Designing an antibody against a Proteus mirabilis glycosyltransferase

The target is a glycosyltransferase family 2 protein from Proteus mirabilis: MITIITPAFNAEFFLEELYINLKPILSNEISWIIVNDKSTDNTFSMINSLCLRDSNIHGYHLDKNYGPHYARYFGVSKAKTKYIFLLDADDYYTQTALMHLLLLY

The starting antibody Fv, with VH and VL each numbered sequentially: VH: EVKLVESGGGLVKPGGSLKLSCAASGFTFSNYNMSWVRQTPEKRLEWVATINKDGDKIYSLDSVKGRFTFFRDNARNTLYLQMSSLRSEDTAMYFCSRVDADLTFEYWGQGTLVTVSS VL: DVLMTQTPLSLPVGLGDQASISCRSSQSLRLFRGEYLLEWYLQKPGQSPKLLIYKASNRASGVPDRFSGSGSGTDFTLKISRVEAEDLGVYYCFQALHVPQTFGGGTKLEIK

Folding the sequences together gives this model.
Amino acid sequence: MITIITPAFNAEFFLEELYINLKPILSNEISWIIVNDKSTDNTFSMINSLCLRDSNIHGYHLDKNYGPHYARYFGVSKAKTKYIFLLDADDYYTQTALMHLLLLY
Amino acid sequence: EVKLVESGGGLVKPGGSLKLSCAASGFTFSNYNMSWVRQTPEKRLEWVATINKDGDKIYSLDSVKGRFTFFRDNARNTLYLQMSSLRSEDTAMYFCSRVDADLTFEYWGQGTLVTVSS
Amino acid sequence: DVLMTQTPLSLPVGLGDQASISCRSSQSLRLFRGEYLLEWYLQKPGQSPKLLIYKASNRASGVPDRFSGSGSGTDFTLKISRVEAEDLGVYYCFQALHVPQTFGGGTKLEIK
Repeated sequence: MITIITPAFNAEFFLEELYINLKPILSNEISWIIVNDKSTDNTFSMINSLCLRDSNIHGYHLDKNYGPHYARYFGVSKAKTKYIFLLDADDYYTQTALMHLLLLY
Repeated sequence: EVKLVESGGGLVKPGGSLKLSCAASGFTFSNYNMSWVRQTPEKRLEWVATINKDGDKIYSLDSVKGRFTFFRDNARNTLYLQMSSLRSEDTAMYFCSRVDADLTFEYWGQGTLVTVSS
Repeated sequence: DVLMTQTPLSLPVGLGDQASISCRSSQSLRLFRGEYLLEWYLQKPGQSPKLLIYKASNRASGVPDRFSGSGSGTDFTLKISRVEAEDLGVYYCFQALHVPQTFGGGTKLEIK
């Protein structure tokens, strides 16, 4: 029912914490789209590995760096759910805070 | 019991085509990503592709892109590999495997042999 | 592509000896802090490969505790503390982090 959209540029140090906090809430009804904005660090491999590990995670790799606004719009265009939650790679929410925010939808 | 059975292998000339199948049973097929791994006559193992549970995301070797098409039929519990423009270096035993937690291959089929030879 | 280099290519051992197999990757296999996507597989003659170790050091279900994996970053080791006749076959390391995912060239364990 909800798609979480995260633009990612050189996010290798942020994705671990973000995944740990999102993992328990991802489900058939709550999915995560990560849009790689042509990163130059390990973000590319990390996104691919997360997608292969968790079927509720979807990754897209842009062919150049378009900036976070374009990456968000691209992610929204790929979402199949009615509700969208925009979450930046460097946002720091606890698992409880994320669940509370998502339940308000 | 998890069971994977590959079929469709055979002898084919360079430039030819084959369609491989992997029949799955003993688990909910539509919940799992699936991979193709091949083993050459020299016993080298080579990951070929992974297809996600919904069939809409495919990761594969660059050397097979444009020649191999990967798809699945979740209603029939079957994974497919359509091969075309086959080359001698595609000669291998082709295994399918379920992708398990932490990107592991705990379950493999017995393989189906593809031989590309003049 | 990530190159996986195994040494030795062939390892003759006596029964009850310790065996040690090295796998080196051309790029780091770190997904997260302390988590390396390095796996070990054993292929016995006439069989499909079998998972032994995942995430560098975790034994798969049903794998005897004489098998242990270690290492980090780019350097990994599989050890067999007391080789048994059933351990013979070809051992492969595998990196699951980078696409294309890649296997090492294999190490054939031979009983003297």

All structures and binding changes here are computed predictions, not measurements.

Are VH K57T and VL L97N likely to make the binder stickier? No, likely less sticky. VH Lys57 in CDR-H2 only grazes the target, while VL Leu97 in CDR-L3 rests against the target's Ser45. The variant has no reliable pose to inspect, but swapping that leucine for a polar amide may remove useful packing.

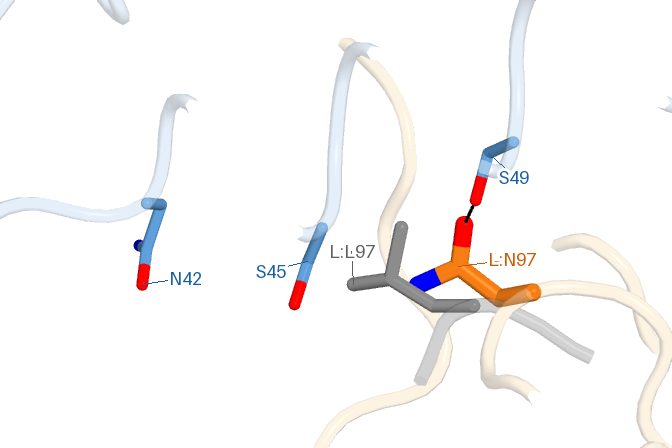
VL L97N near Asn42, Ser45 and Ser49, with the old side chain gray, the new one orange and target residues blue. Throughout, dashed lines are the polar contacts of just the one model drawn; the text goes by what most predictions agree on, which may be fewer bonds.

Do VH L103Q and VL L97F weaken or strengthen the predicted association? They strengthen it greatly. VL Phe97 extends the leucine's Ser45 contact to the target's Asn42 and Met46, plausibly because a broad ring covers more of the helix. In CDR-H3, VH Gln103 keeps the leucine's contact with target Leu52 but lets go of Ser49, and VL Arg30 loses its salt bridge to target Glu16. The mutations share the credit, and this variant becomes the current lead.

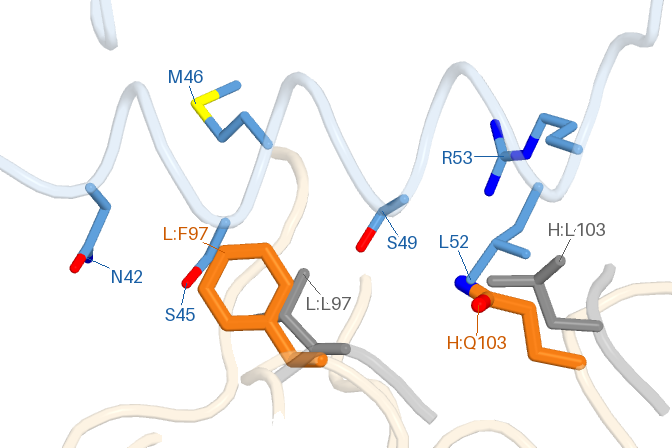
VL L97F and VH L103Q with the target's Asn42, Ser45, Met46, Ser49, Leu52 and Arg53.

Is binding lost with VL E35Q and H98S? Yes, predicted binding declines sharply. VL Glu35 in CDR-L1 forms a salt bridge with the target's Arg53, and VL His98 in CDR-L3 hydrogen-bonds to its Ser45. Neither replacement holds a steady contact, probably because glutamine lacks the charge and serine the reach. Neighboring contacts with target Glu16, Met46 and Leu50 slip too.

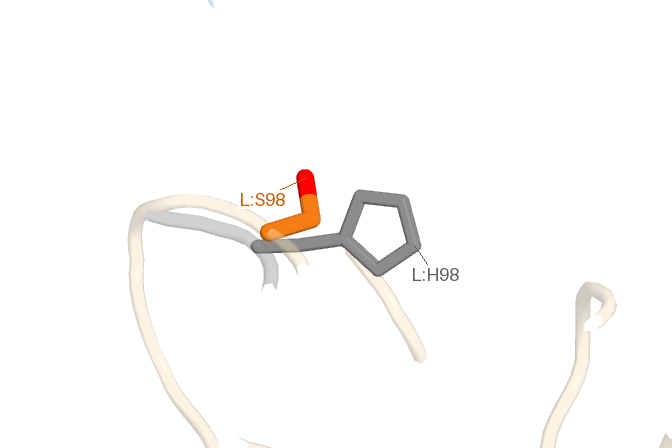
VL H98S, with no target residue near enough to draw.

How does a variant with VL R33Y and E35Q stack up against the current lead? Far behind on predicted binding, with no dependable pose. VL Arg33 in CDR-L1 hydrogen-bonds to target Glu16 through its backbone, which tyrosine could in principle do too. Neutralizing VL Glu35 again removes a charge partner for target Arg53, though either mutation could be responsible.

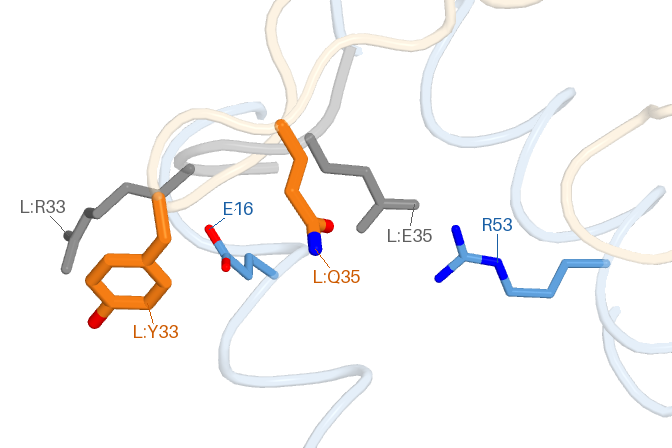
VL R33Y and E35Q beside the target's Glu16 and Arg53.

Is VL H98V alone likely to make the binder stickier? No, likely much less sticky, and the model cannot place it with confidence. Valine's short, branched hydrocarbon cannot reproduce the histidine's hydrogen bond to target Ser45. With serine also falling short in an earlier pair, this position seems to need both reach and polarity.

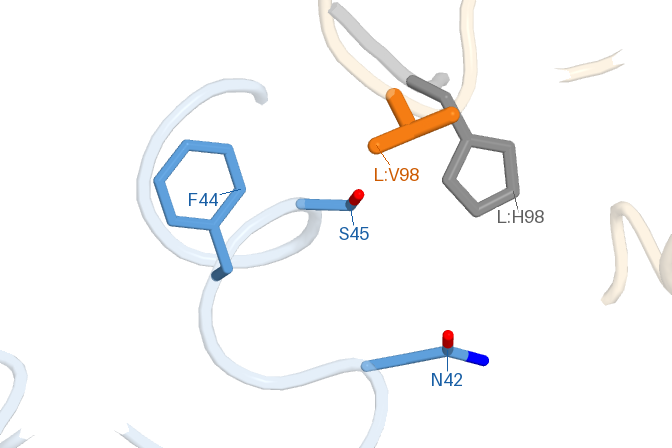
VL H98V near the target's Asn42, Phe44 and Ser45.

Do VL F32N and Q101E weaken or strengthen the modelled association? They weaken it severely, leaving no trustworthy pose. In the current lead, VL Phe32 in CDR-L1 spans two target helices, touching Glu16 and Tyr19 on one and Met46 and Leu50 on the other. A small, polar asparagine is unlikely to fill that largely hydrophobic space. VL Gln101 in CDR-L3 only brushes target Leu52, though adding a charge there may also cost something.

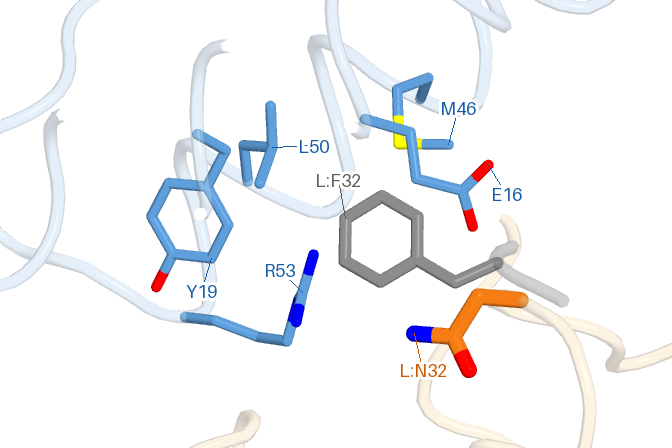
VL F32N among the target's Glu16, Tyr19, Met46, Leu50 and Arg53.

Is binding lost with VH K53L? No, it is predicted to be preserved. VH Lys53 in CDR-H2 both packs against and hydrogen-bonds to Ser55, in a target loop. Leucine keeps only the packing, while VH Lys57 picks up a hydrogen bond to the backbone of target Gly59. The lysine's bond appears dispensable, but with no clear gain the current lead stays.

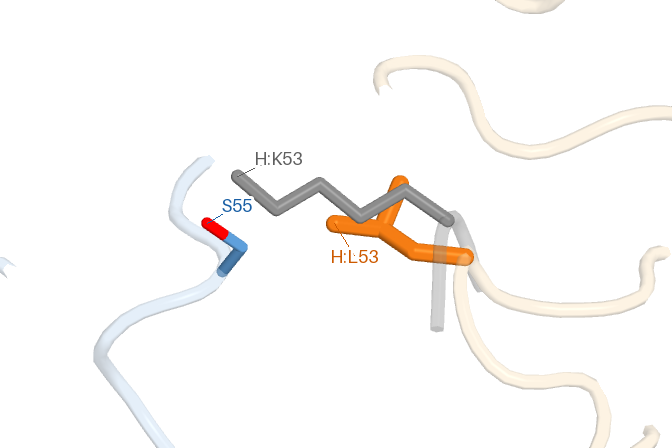
VH K53L next to the target's Ser55.

How does VH Y59W with VL E35D and V99A compare with the current lead? It falls behind on predicted binding, and the pose shifts. In CDR-H2, VH Tyr59 lies against target Asn48 and Leu52, whereas the bulkier tryptophan meets Cys51 and Leu52. VL Asp35 loses the salt bridge to target Arg53, suggesting that the charge needs glutamate's length. In CDR-L3, VL Ala99 gives up valine's contact with target Asn48. CDR-H1 gains contacts, but CDR-L1 loses its hold on target Tyr19 and Met46.

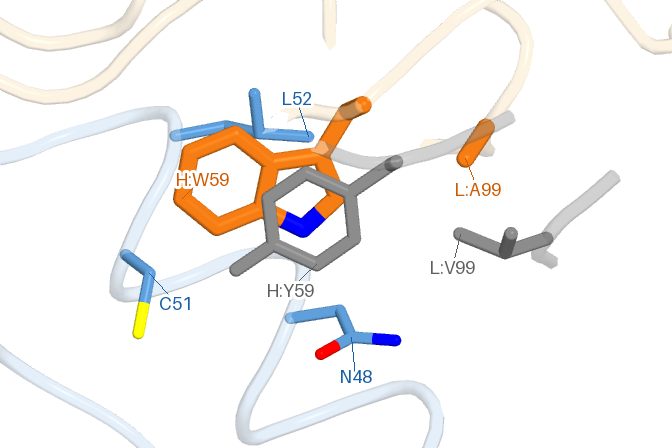
VH Y59W and VL V99A with the target's Asn48, Cys51 and Leu52.

Is VH Q103L with VL L31F and F97L likely to make the binder stickier? No, likely far less sticky, with no convincing pose. Two of these mutations undo the earlier gain, including the ring that covers target Asn42, Ser45 and Met46. The third enlarges VL Leu31, a CDR-L1 residue nestled against target Met46 and Ser49, and may crowd that spot.

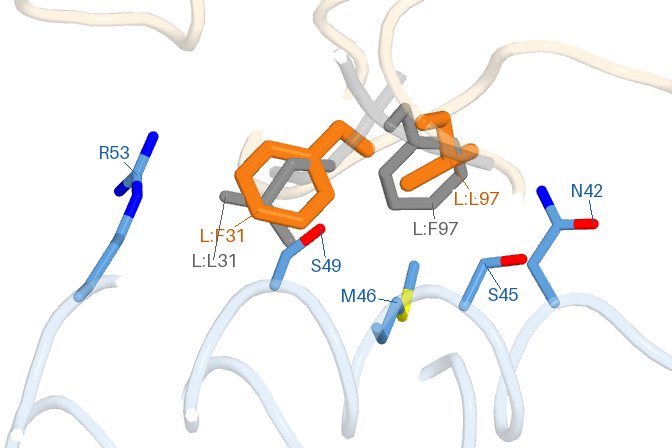
VL F97L and L31F near the target's Asn42, Ser45, Met46, Ser49 and Arg53.

Does VH A101E with VL L29V and V99I weaken or strengthen the predicted association? It strengthens it. VH Ala101 in CDR-H3 has no steady contact, but glutamate forms a salt bridge with target Lys23 and a backbone hydrogen bond with Arg53, despite the like charge of Asp54 nearby. VL Ile99 adds target Leu52 to valine's Asn48 contact, while VL position 29 stays out of contact. The added charge and packing may both help, and all three mutations enter the current lead.

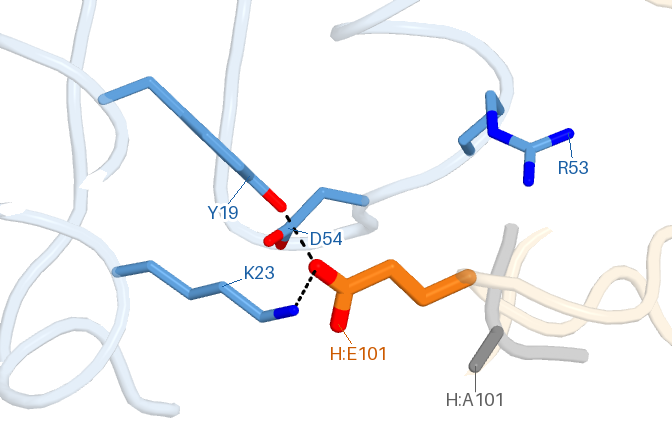
VH A101E among the target's Tyr19, Lys23, Arg53 and Asp54.

Is binding lost with VH Q103L plus VL R33P and Y36D? Yes, it is expected to decline. VH Leu103 actually touches more than the glutamine, covering target Ser49, Leu52 and Arg53. But proline has no backbone NH to donate, and VL Pro33 loses the hydrogen bond to target Glu16, a plausible cause. VL position 36 has no steady contact either way, so any effect of the aspartate is probably indirect.

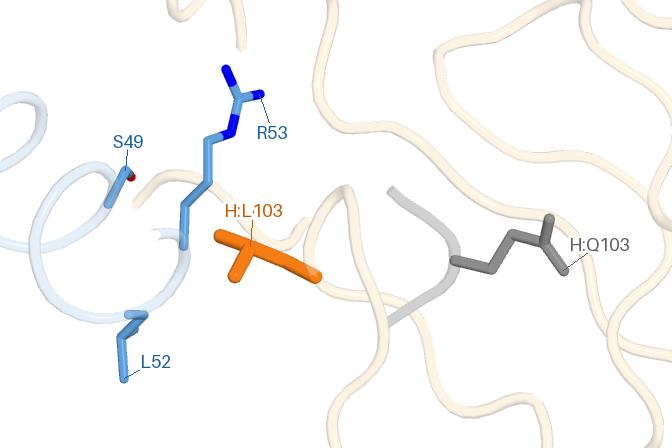
VH Q103L beside the target's Ser49, Leu52 and Arg53.

Where do VH N31D and VL L37S leave the binder relative to the current lead? Far behind in predicted binding. VH Asn31 in CDR-H1 hydrogen-bonds to target Asn28 and, through backbone, to Ser55, while VL Leu37 in CDR-L1 packs against target Arg53. All these contacts vanish, perhaps because aspartate's side chain cannot donate a hydrogen bond and serine is too small to support the arginine. VL Phe32 also leaves target Met46, although VL Arg30 regains its bridge to Glu16.

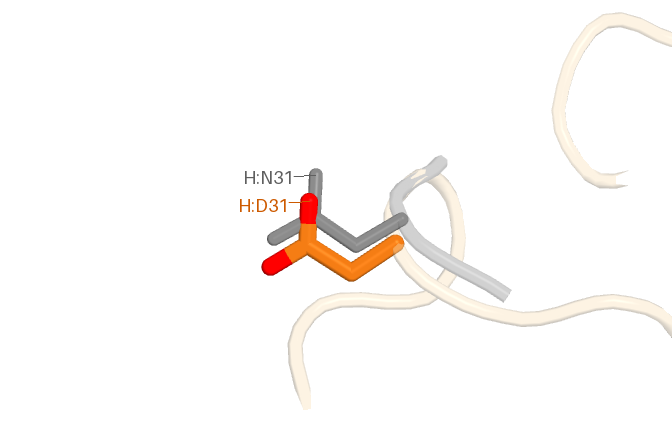
VH N31D, with no target residue within drawing range.

Is VL Q101Y likely to make the binder stickier? Yes, likely stickier, and it joins the current lead. The contacts do not explain why: the glutamine by now packs against target Leu52, whereas the tyrosine only skims it. The ring might help shape CDR-L3, but that is a guess.

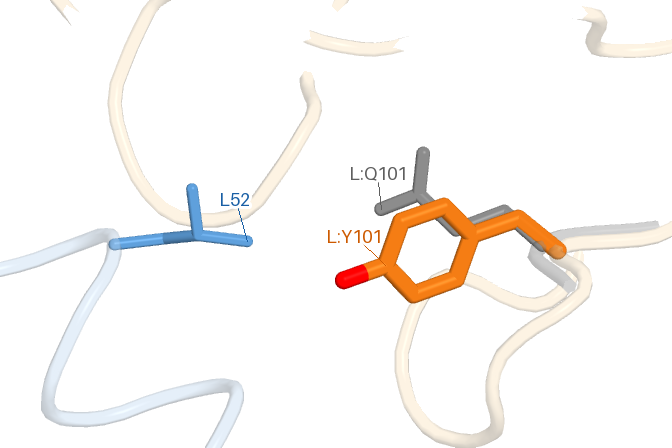
VL Q101Y near the target's Leu52.

Does VL R33K weaken or strengthen the computed association? It does neither, so arginine stays. Lysine keeps both the positive charge and the backbone hydrogen bond to target Glu16, suggesting that arginine's particular side chain is not essential.

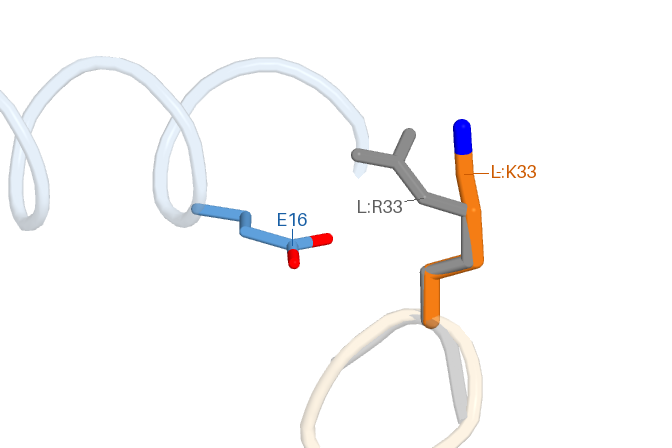
VL R33K beside the target's Glu16.

Is binding lost with VH K57F and E101A plus VL L31F? Yes, predicted binding drops steeply. VH Glu101, which pairs with target Arg53 in the current lead, gives way to an alanine with no steady contact. VH Asn33 also loses its hydrogen bond to the backbone of target Leu52. VL Phe31 adds target Leu50 and Arg53 to the leucine's contacts, and VH Phe57 grazes the target where lysine had no steady hold, but the extra contact evidently cannot compensate.

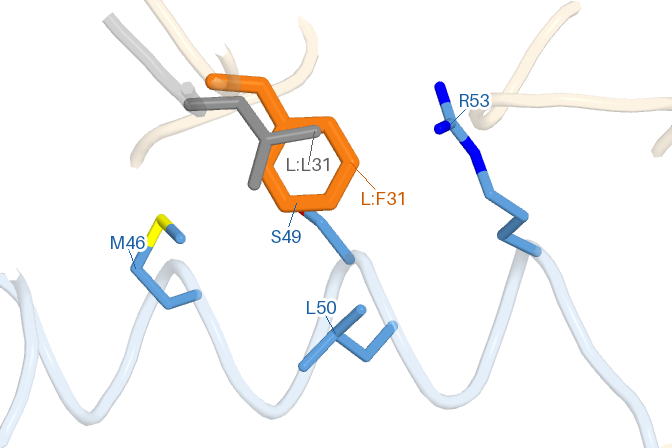
VL L31F with the target's Met46, Ser49, Leu50 and Arg53.

The best design carries VH A101E and L103Q with VL L29V, L97F, V99I and Q101Y. It has a confidently modelled interface and is predicted to bind far better than the start: VH: EVKLVESGGGLVKPGGSLKLSCAASGFTFSNYNMSWVRQTPEKRLEWVATINKDGDKIYSLDSVKGRFTFFRDNARNTLYLQMSSLRSEDTAMYFCSRVDEDQTFEYWGQGTLVTVSS VL: DVLMTQTPLSLPVGLGDQASISCRSSQSVRLFRGEYLLEWYLQKPGQSPKLLIYKASNRASGVPDRFSGSGSGTDFTLKISRVEAEDLGVYYCFQAFHIPYTFGGGTKLEIK

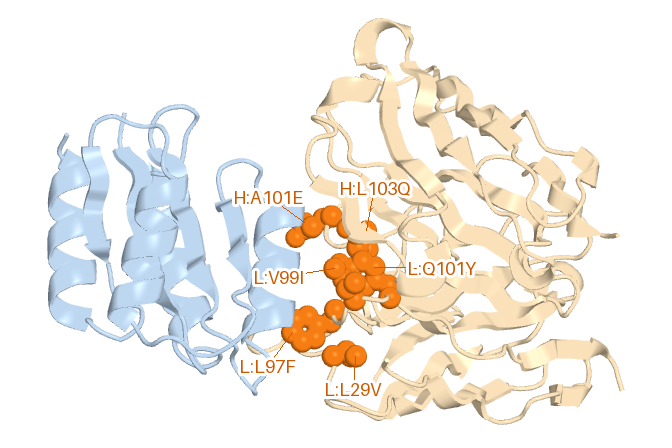
The final complex, with the target pale blue, the binder pale orange and the mutated side chains as orange spheres.

The predictions favor a binder that covers the target helix from Ser45 to Arg53. That means aromatic rings at VL 32, bridging to the helix bearing Glu16 and Tyr19, and at VL 97, over Asn42, Ser45 and Met46. VL Leu31, VL Ile99 and VH Tyr59 complete the packing, and tyrosine is preferred to glutamine at VL 101 for unclear reasons. Target Arg53 is best met with acidic side chains, here VL Glu35, VH Glu101 and VH Asp102. Hydrogen bonds join VL His98 to target Ser45, the VL 33 backbone to target Glu16, and VH Asn33 to the backbone of target Leu52.

The predictions tolerate leucine at VH 53 and lysine at VL 33, and most directly disfavor replacing VL His98 with valine. Evidence from combined mutations also argues against neutralizing or shortening VL Glu35, shrinking either ring at VL 32 or 97, enlarging VL Leu31, placing proline at VL 33, and changing VH Asn31 and VL Leu37 together.